# Mutating a minibinder against the DNA mismatch endonuclease Vsr

The starting design was a 76-residue minibinder that met its target, the DNA mismatch endonuclease Vsr from Hyphomicrobiales, with two helices and the adjoining strands.

Target sequence: MALVKGKNTKPELFVQGIVSELRFRFDTHGANVPGRPDLVFARRRKVIFVHGCFWHRHGRPGCWRSRLPKTRLDFWQPKLAANVTRDRKVGRQLRKDGWKALVIWECEAIPKNRTVLARKIQKFLRA

Starting design: QTAEERAEAKRLFAEFIPYFAEVINRPVEALSVEPANNGKGEFIRRLRFDGMVLPLPATPKIMAELVREFREMVEQ

Predicted complex (target, then binder):
């Protein structure tokens, strides 16, 4: 069996690795939770979303993936705006259902940010 | 639209795919492409991924602009 060395680890797997090192238990697909969060902490009633910066319009200065394409803006803008609208509706439903949610952007889920991100995740989960 | 224009658009679409995959953070293998017509009989290509369908025009001009723009996003 050959070892697969992934240098381009998906942001979701990176976040899962941090959570596992912090020794919190989670489910990776919340089929019955609004928005199908990437990580579900059912006992704590908490969820974590790991958002792709392009599709969810991160919009933070320096986030290269969240740039809005100018070619065919008539197509891109409505599609991406609908995702933002859906994200807001999901957030409201989660709060209505008693869930707390943390959003982690893929541009933040990188090795250089591991310590800061681990602290943010631990604080969120223990709160 | 000539056969040569369709062939050029096809080449540019193939060039676009790896840059788009990088921007949306998906492996190229997760994307599939099929030729299609829009509801007006115009030739287009449909890009499928994650249960989504992205209809793109098959003109060389638009595809070249998309290639240039998405390449710039990845390479900056």
């Amino acid at each position: 069996m050959a070892l697969v060395k992934g240098k381009n680890t998906k942001p979701e797997l990176f976040v899962q690795g941090i959570v596992s090192e912090l020794r919190f238990r989670f489910d990776t697909h919340g089929a019955n939770v609004p928005g199908r969060p990437d990580l579900v902490f059912a006992r704590r009633r908490k969820v974590i979303f790991v958002h792709g910066c392009f599709w969810h319009r991160h919009g933070r200065p320096g986030c290269w993936r969240s740039r809005l394409p100018k070619t065919r803006l008539d197509f891109w803008q409505p599609k991406l705006a609908a995702n933002v609208t859906r994200d807001r509706k999901v957030g409201r439903q989660l709060r209505k259902d008693g869930w707390k949610a943390l959003v982690i952007w893929e541009c933040e889920a990188i090795p250089k940010n591991r310590t800061v991100l681990a602290r943010k995740i631990q604080k969120f989960l223990r709160a | 639209q000539t056969a040569e224009e369709r062939a050029e658009a096809k080449r540019l679409f193939a060039e676009f795919i790896p840059y788009f995959a990088e921007v949306i953070n998906r492996p190229v293998e997760a994307l599939s492409v099929e030729p299609a017509n829009n509801g007006k009989g115009e030739f287009i290509r449909r890009l499928r991924f994650d249960g989504m369908v992205l209809p793109l025009p098959a003109t060389p001009k638009i595809m070249a602009e998309l290639v240039r723009e998405f390449r710039e996003m990845v390479e900056q």

The binder's first helix and strands lay against an aromatic patch formed by target F54, W55, F75 and W76. Its second helix followed the target loop from W64 to R72, while binder E22 formed a salt bridge with target R65 and binder N25 hydrogen-bonded to target E106. All structures and binding outcomes described here were computed, not measured. Each round mutated the working design, the best binder so far, and was compared with it.

## Round 1: E69Y

Binder E69, in the second helix, rested against target P69 and K70 and hydrogen-bonded to T71 and the backbone of K70 and T71. Tyrosine was predicted to impair binding severely. The variant could not be placed reliably, probably because a bulky phenol cannot reproduce a carboxylate's grip on the loop.

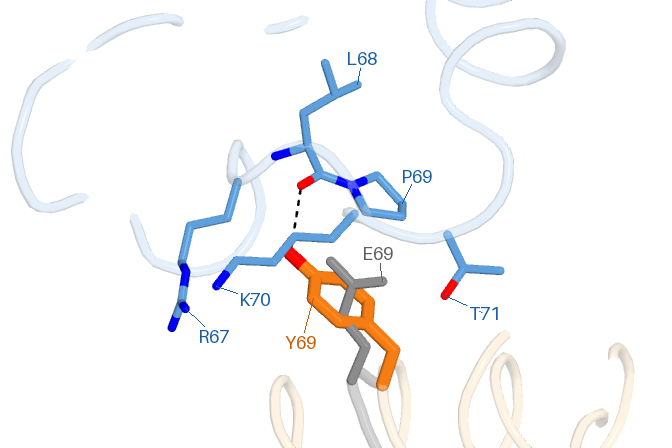
E69Y beside target P69, K70 and T71, with the old side chain gray, the new one orange and target residues blue. Dashes in these pictures mark polar contacts in a single prediction; the description keeps to bonds found in a majority of the models.

## Round 2: F20Y, L54Y, P55F and E69R

Binder F20, in the first helix, touched target W55 and W76. On the third strand, L54 met target F75 and W76 and P55 met F75, while E69 held the target loop. The variant came out far behind in the prediction, with no dependable placement. Losing E69 may have sufficed, although the mutations were not separated.

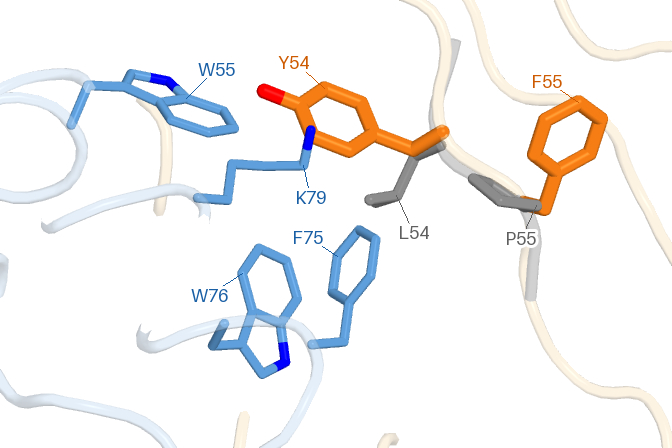
L54Y and P55F near target W55, F75 and W76, with the variant overlaid on the earlier design's pose.

## Round 3: F20E, P57A, L66I and Q76N

Binder F20 lay against the target tryptophans and L66 against target T71, while P57 and Q76 only grazed target R72 and R67, respectively. The combination was predicted to destabilize the complex greatly. Its position was uncertain, and the charge introduced beside the tryptophans was a plausible culprit.

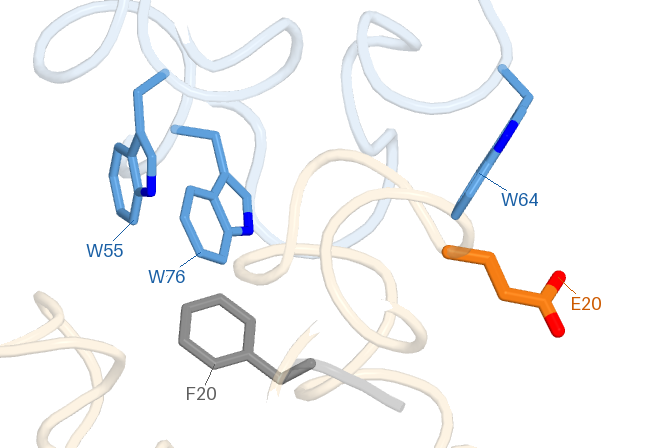
F20E near target W55, W64 and W76, with the variant overlaid on the earlier design's pose.

## Round 4: V23F, M52Q, L54F and M73P

Binder V23 touched target F54, M52 touched W55, L54 touched F75 and W76, and M73 touched R67. This set scored below the working design. Both new phenylalanines reached more of the target, but Q52 left W55, P73 made no lasting contact, and binder F70 lost W76. Those losses may have outweighed the added aromatic contact.

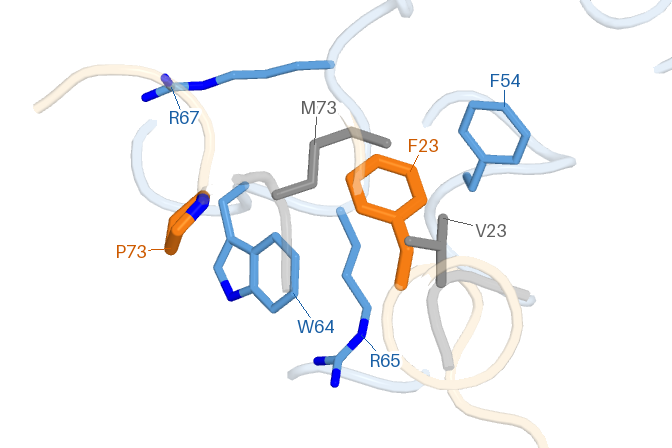
V23F and M73P with target F54, W64, R65 and R67.

## Round 5: L54K

Binder L54 sat against target F75 and W76. Lysine left predicted binding essentially unchanged. It only brushed target K79, and binder M52 lost W55, but binder L56 picked up F75, perhaps compensating.

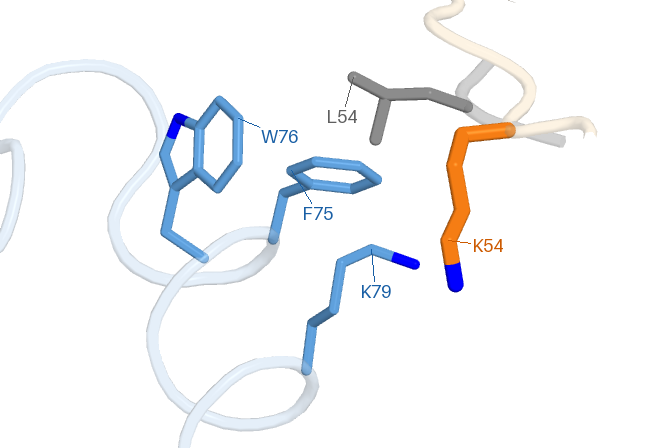
L54K with target F75, W76 and K79.

## Round 6: E69K

Binder E69 accepted hydrogen bonds from the target loop at K70 and T71. With lysine, the design scored far below the working design and had no trustworthy placement. An amine cannot accept those bonds, which suggested that the loop needed an acceptor here.

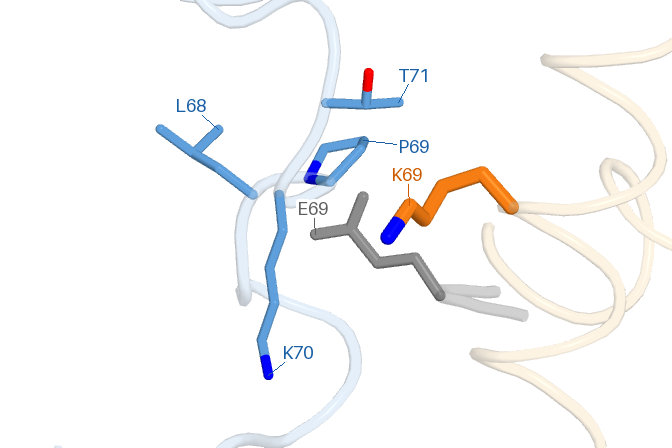
E69K with target P69, K70 and T71.

## Round 7: L66K

Binder L66, in the second helix, leaned on target T71. Lysine was predicted to destabilize the complex severely. No reliable arrangement emerged, possibly because a charge was poorly tolerated in this close nonpolar contact.

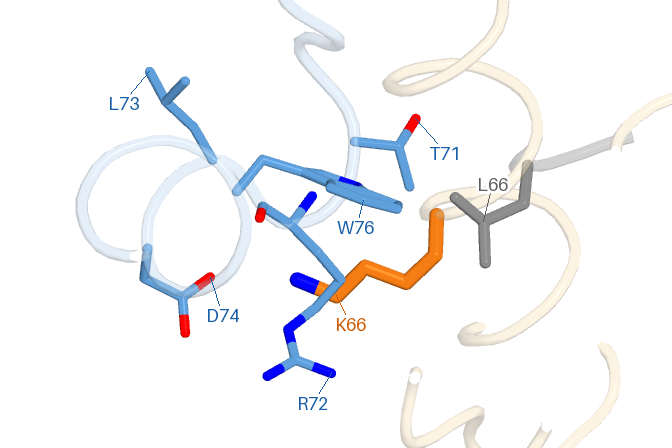
L66K near target T71, R72 and W76, with the variant overlaid on the earlier design's pose.

## Round 8: M73P

Binder M73 contacted target R67 from late in the second helix. Proline came out far behind in the prediction, leaving the binder's position unresolved. It may have distorted the helix, although round 4 had included the same mutation with a milder loss.

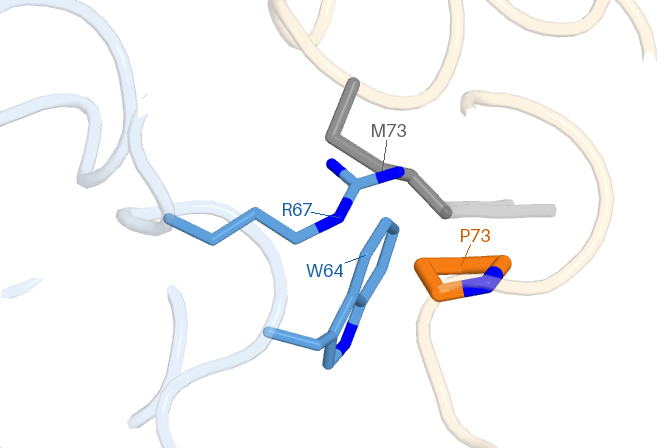
M73P with target W64 and R67.

## Round 9: F20E

Binder F20 lay against target W55 and W76. Glutamate alone was predicted to impair binding greatly, and no credible placement remained. Exchanging a ring for a charge on this hydrophobic surface could also account for round 3.

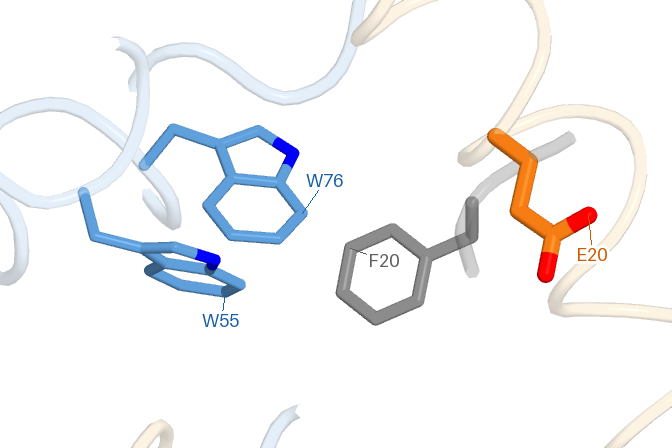
F20E with target W55 and W76.

## Round 10: E22I, V23W, M52W and L54D

Binder E22 formed the salt bridge with target R65, V23 touched target F54, and M52 and L54 covered W55, F75 and W76. The variant came out behind in the prediction. W23 spread onto target W64, R65 and P69, W52 added K79, and D54 paired with K79. However, I22 kept only a backbone bond to R65 and binder V74 lost W64, losses that the new contacts apparently did not repay.

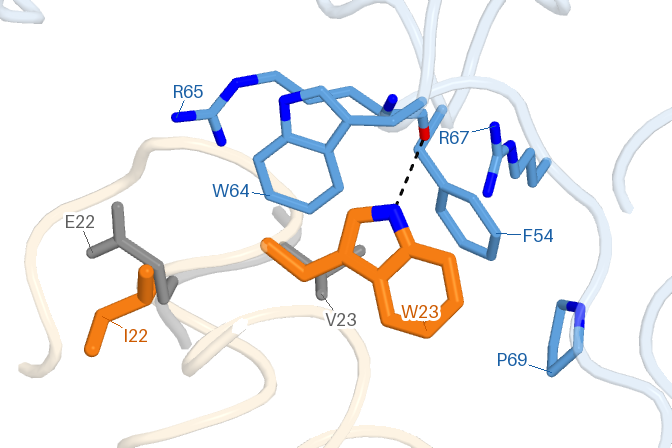
V23W and E22I with target F54, W64, R65 and P69.

## Round 11: E72Q

Binder E72, in the second helix, only skimmed target R67. Glutamine scored level with the working design. It made the same glancing contact, so the charge seemed dispensable.

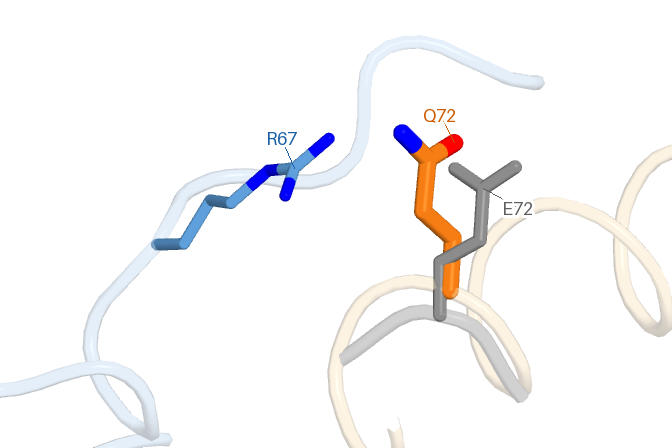
E72Q with target R67.

## Round 12: M73I

Binder M73 rested on target R67. Isoleucine made no appreciable difference to predicted binding. It met target R65 instead, and gains and losses elsewhere appeared to cancel, suggesting that methionine itself was not required.

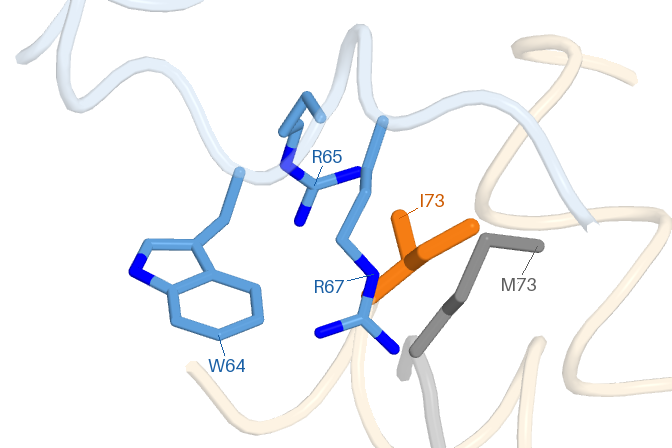
M73I with target W64, R65 and R67.

## Round 13: I24M

Binder I24, at the end of the first helix, touched target F54 and W55. Methionine came out about even in the prediction. It retained both partners, as might be expected of another hydrophobic side chain.

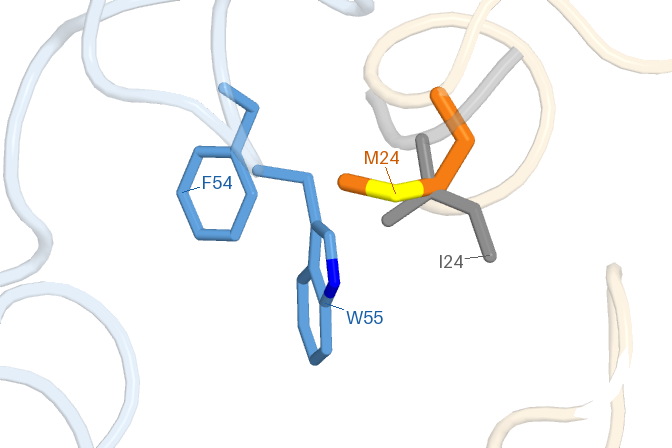
I24M with target F54 and W55.

## Round 14: I24H, L66F, E69Y and E72K

Binder I24 met target F54 and W55, L66 and E69 met the loop at T71, and E72 grazed R67. Together the mutations scored far below the working design. No placement was convincing, as with E69Y alone, so little could be learned about the others.

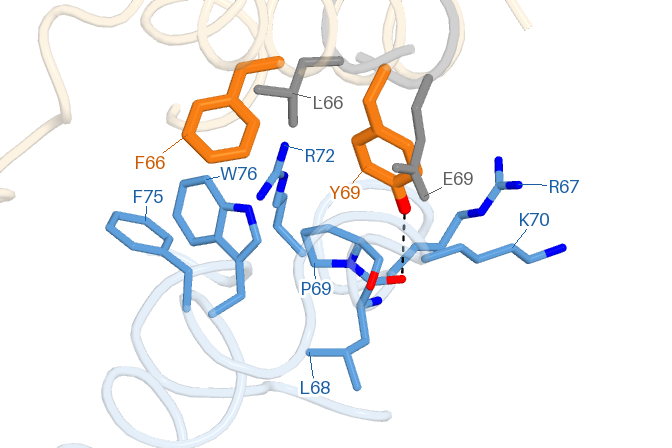
E69Y and L66F near target P69, K70, R72 and W76.

## Round 15: I62L

Binder I62, early in the second helix, lay against target R72. Leucine was predicted to impair binding. It lost that side-chain contact and only brushed T71, while binder F20 lost W55, suggesting that isoleucine's branching fitted better.

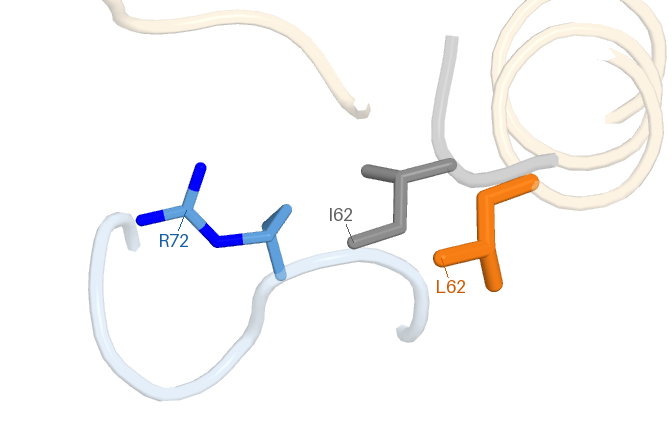
I62L with target R72.

## Round 16: E65K

Binder E65, in the second helix, lightly touched target T71. Reversing its charge was predicted to be neutral. Lysine settled more closely against T71, implying that charge mattered little here.

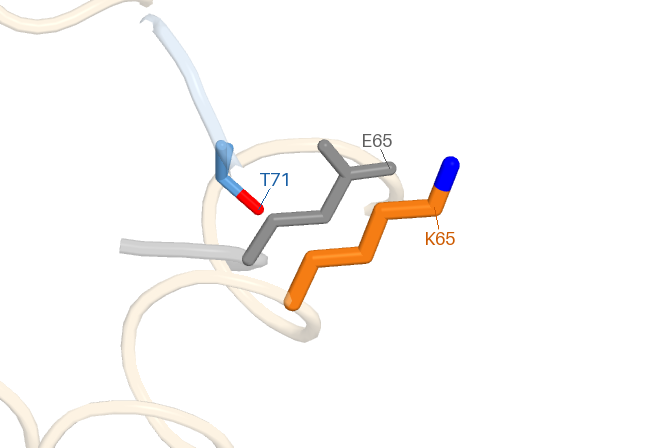
E65K with target T71.

## Round 17: R26Q

Binder R26, in the loop after the first helix, had no persistent target contact. Glutamine was predicted to improve binding and was carried forward. It made no lasting contact either, but neighboring N25 now nestled against target E106. Removing a positive charge may have suited this basic target, although the contacts did not establish a cause.

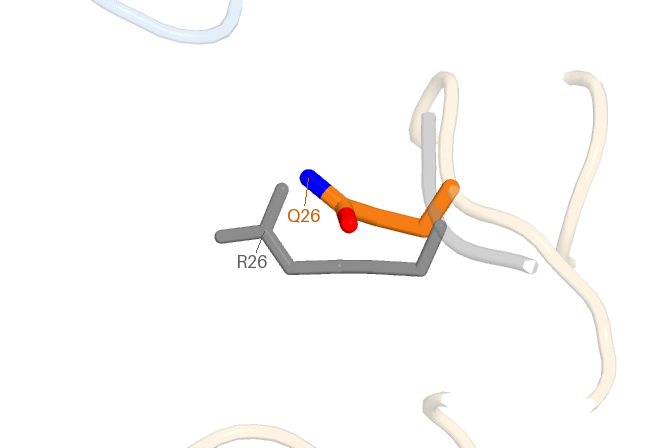
R26Q, with no target residue close enough to be drawn.

## Round 18: L47F, F49N, L54F and M73A

On the binder's second strand, L47 stood clear of the target and F49 touched target W55, while L54 met F75 and W76 and M73 met R67. The variant came out ahead in the prediction and became the working design. The binder shifted position: its F54 kept target F75 and W76, A73 only grazed W64 and R67, and neither F47 nor N49 made sustained contact. Better seating may explain the gain, but no single mutation could be credited.

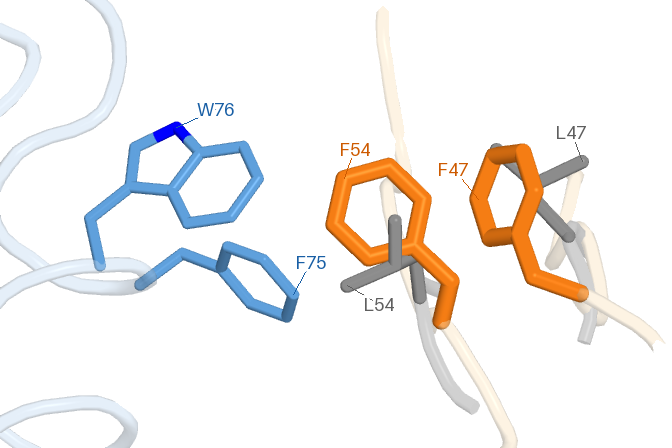
L54F and L47F with target F75 and W76.

## Round 19: R45Y

Binder R45, on the second strand, made no regular contact with the target. Tyrosine was predicted to stabilize the complex and was kept. It too stayed clear, but binder N49 gained a hydrogen bond to target W55, V23 gained a backbone bond to R65, and binder F54 moved from W76 to W55. Binder I24 lost W55 and M52 lost K79. The benefit was presumably indirect, through strand positioning or reduced positive charge.

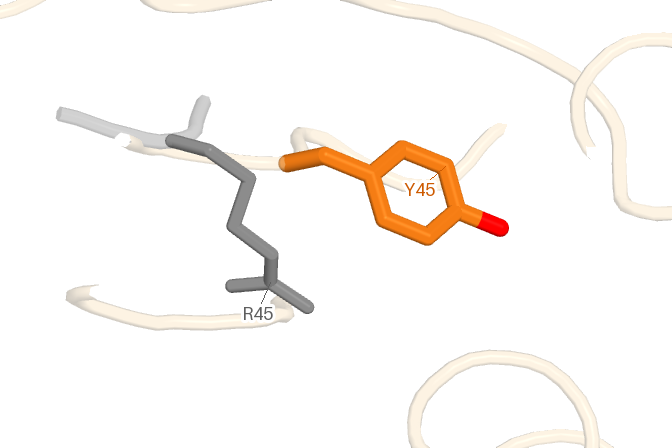
R45Y, with no target residue close enough to be drawn.

## The final design

The best design combined R26Q, R45Y, L47F, F49N, L54F and M73A. It scored far above the starting design, with a confidently predicted interface.

Final sequence: QTAEERAEAKRLFAEFIPYFAEVINQPVEALSVEPANNGKGEFIYRFRNDGMVFPLPATPKIMAELVREFREAVEQ

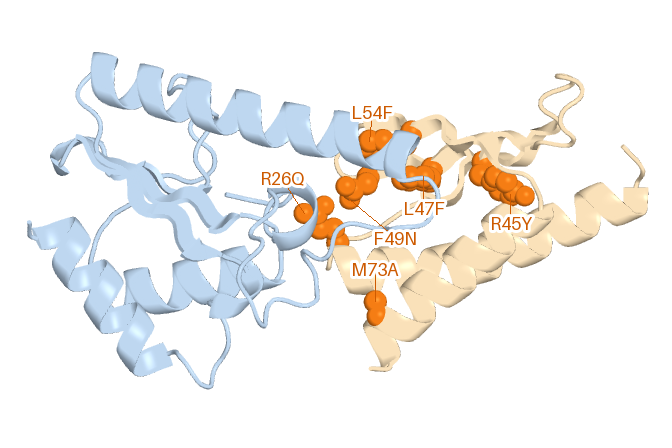
The final complex, with the target pale blue, the binder pale orange and the side chains that differ from the start as orange spheres.

## What Vsr wants from a binder

The predictions favored an aromatic residue at binder position 20 against target F54, W55 and W76, and glutamate at 69 bonded to the loop at K70 and T71. Along the second helix they favored leucine at 66 against target T71 and isoleucine at 62 against R72. Position 24 accepted either isoleucine or methionine.

The final model also used binder E22 and N25 to engage target R65 and E106, N49 and F54 to meet W55, L56 to cover F75, and F70 and V74 to reach W76 and W64, although none of these residues was isolated as a cause of better predicted binding.

The predictions argued against replacing binder E69, introducing charge at 20 or 66, and placing proline at 73. Extra contacts from large aromatic side chains did not guarantee a gain. Positions 54, 65 and 72 tolerated changes of charge, and replacing the outlying arginines at 26 and 45 with neutral residues improved predicted binding.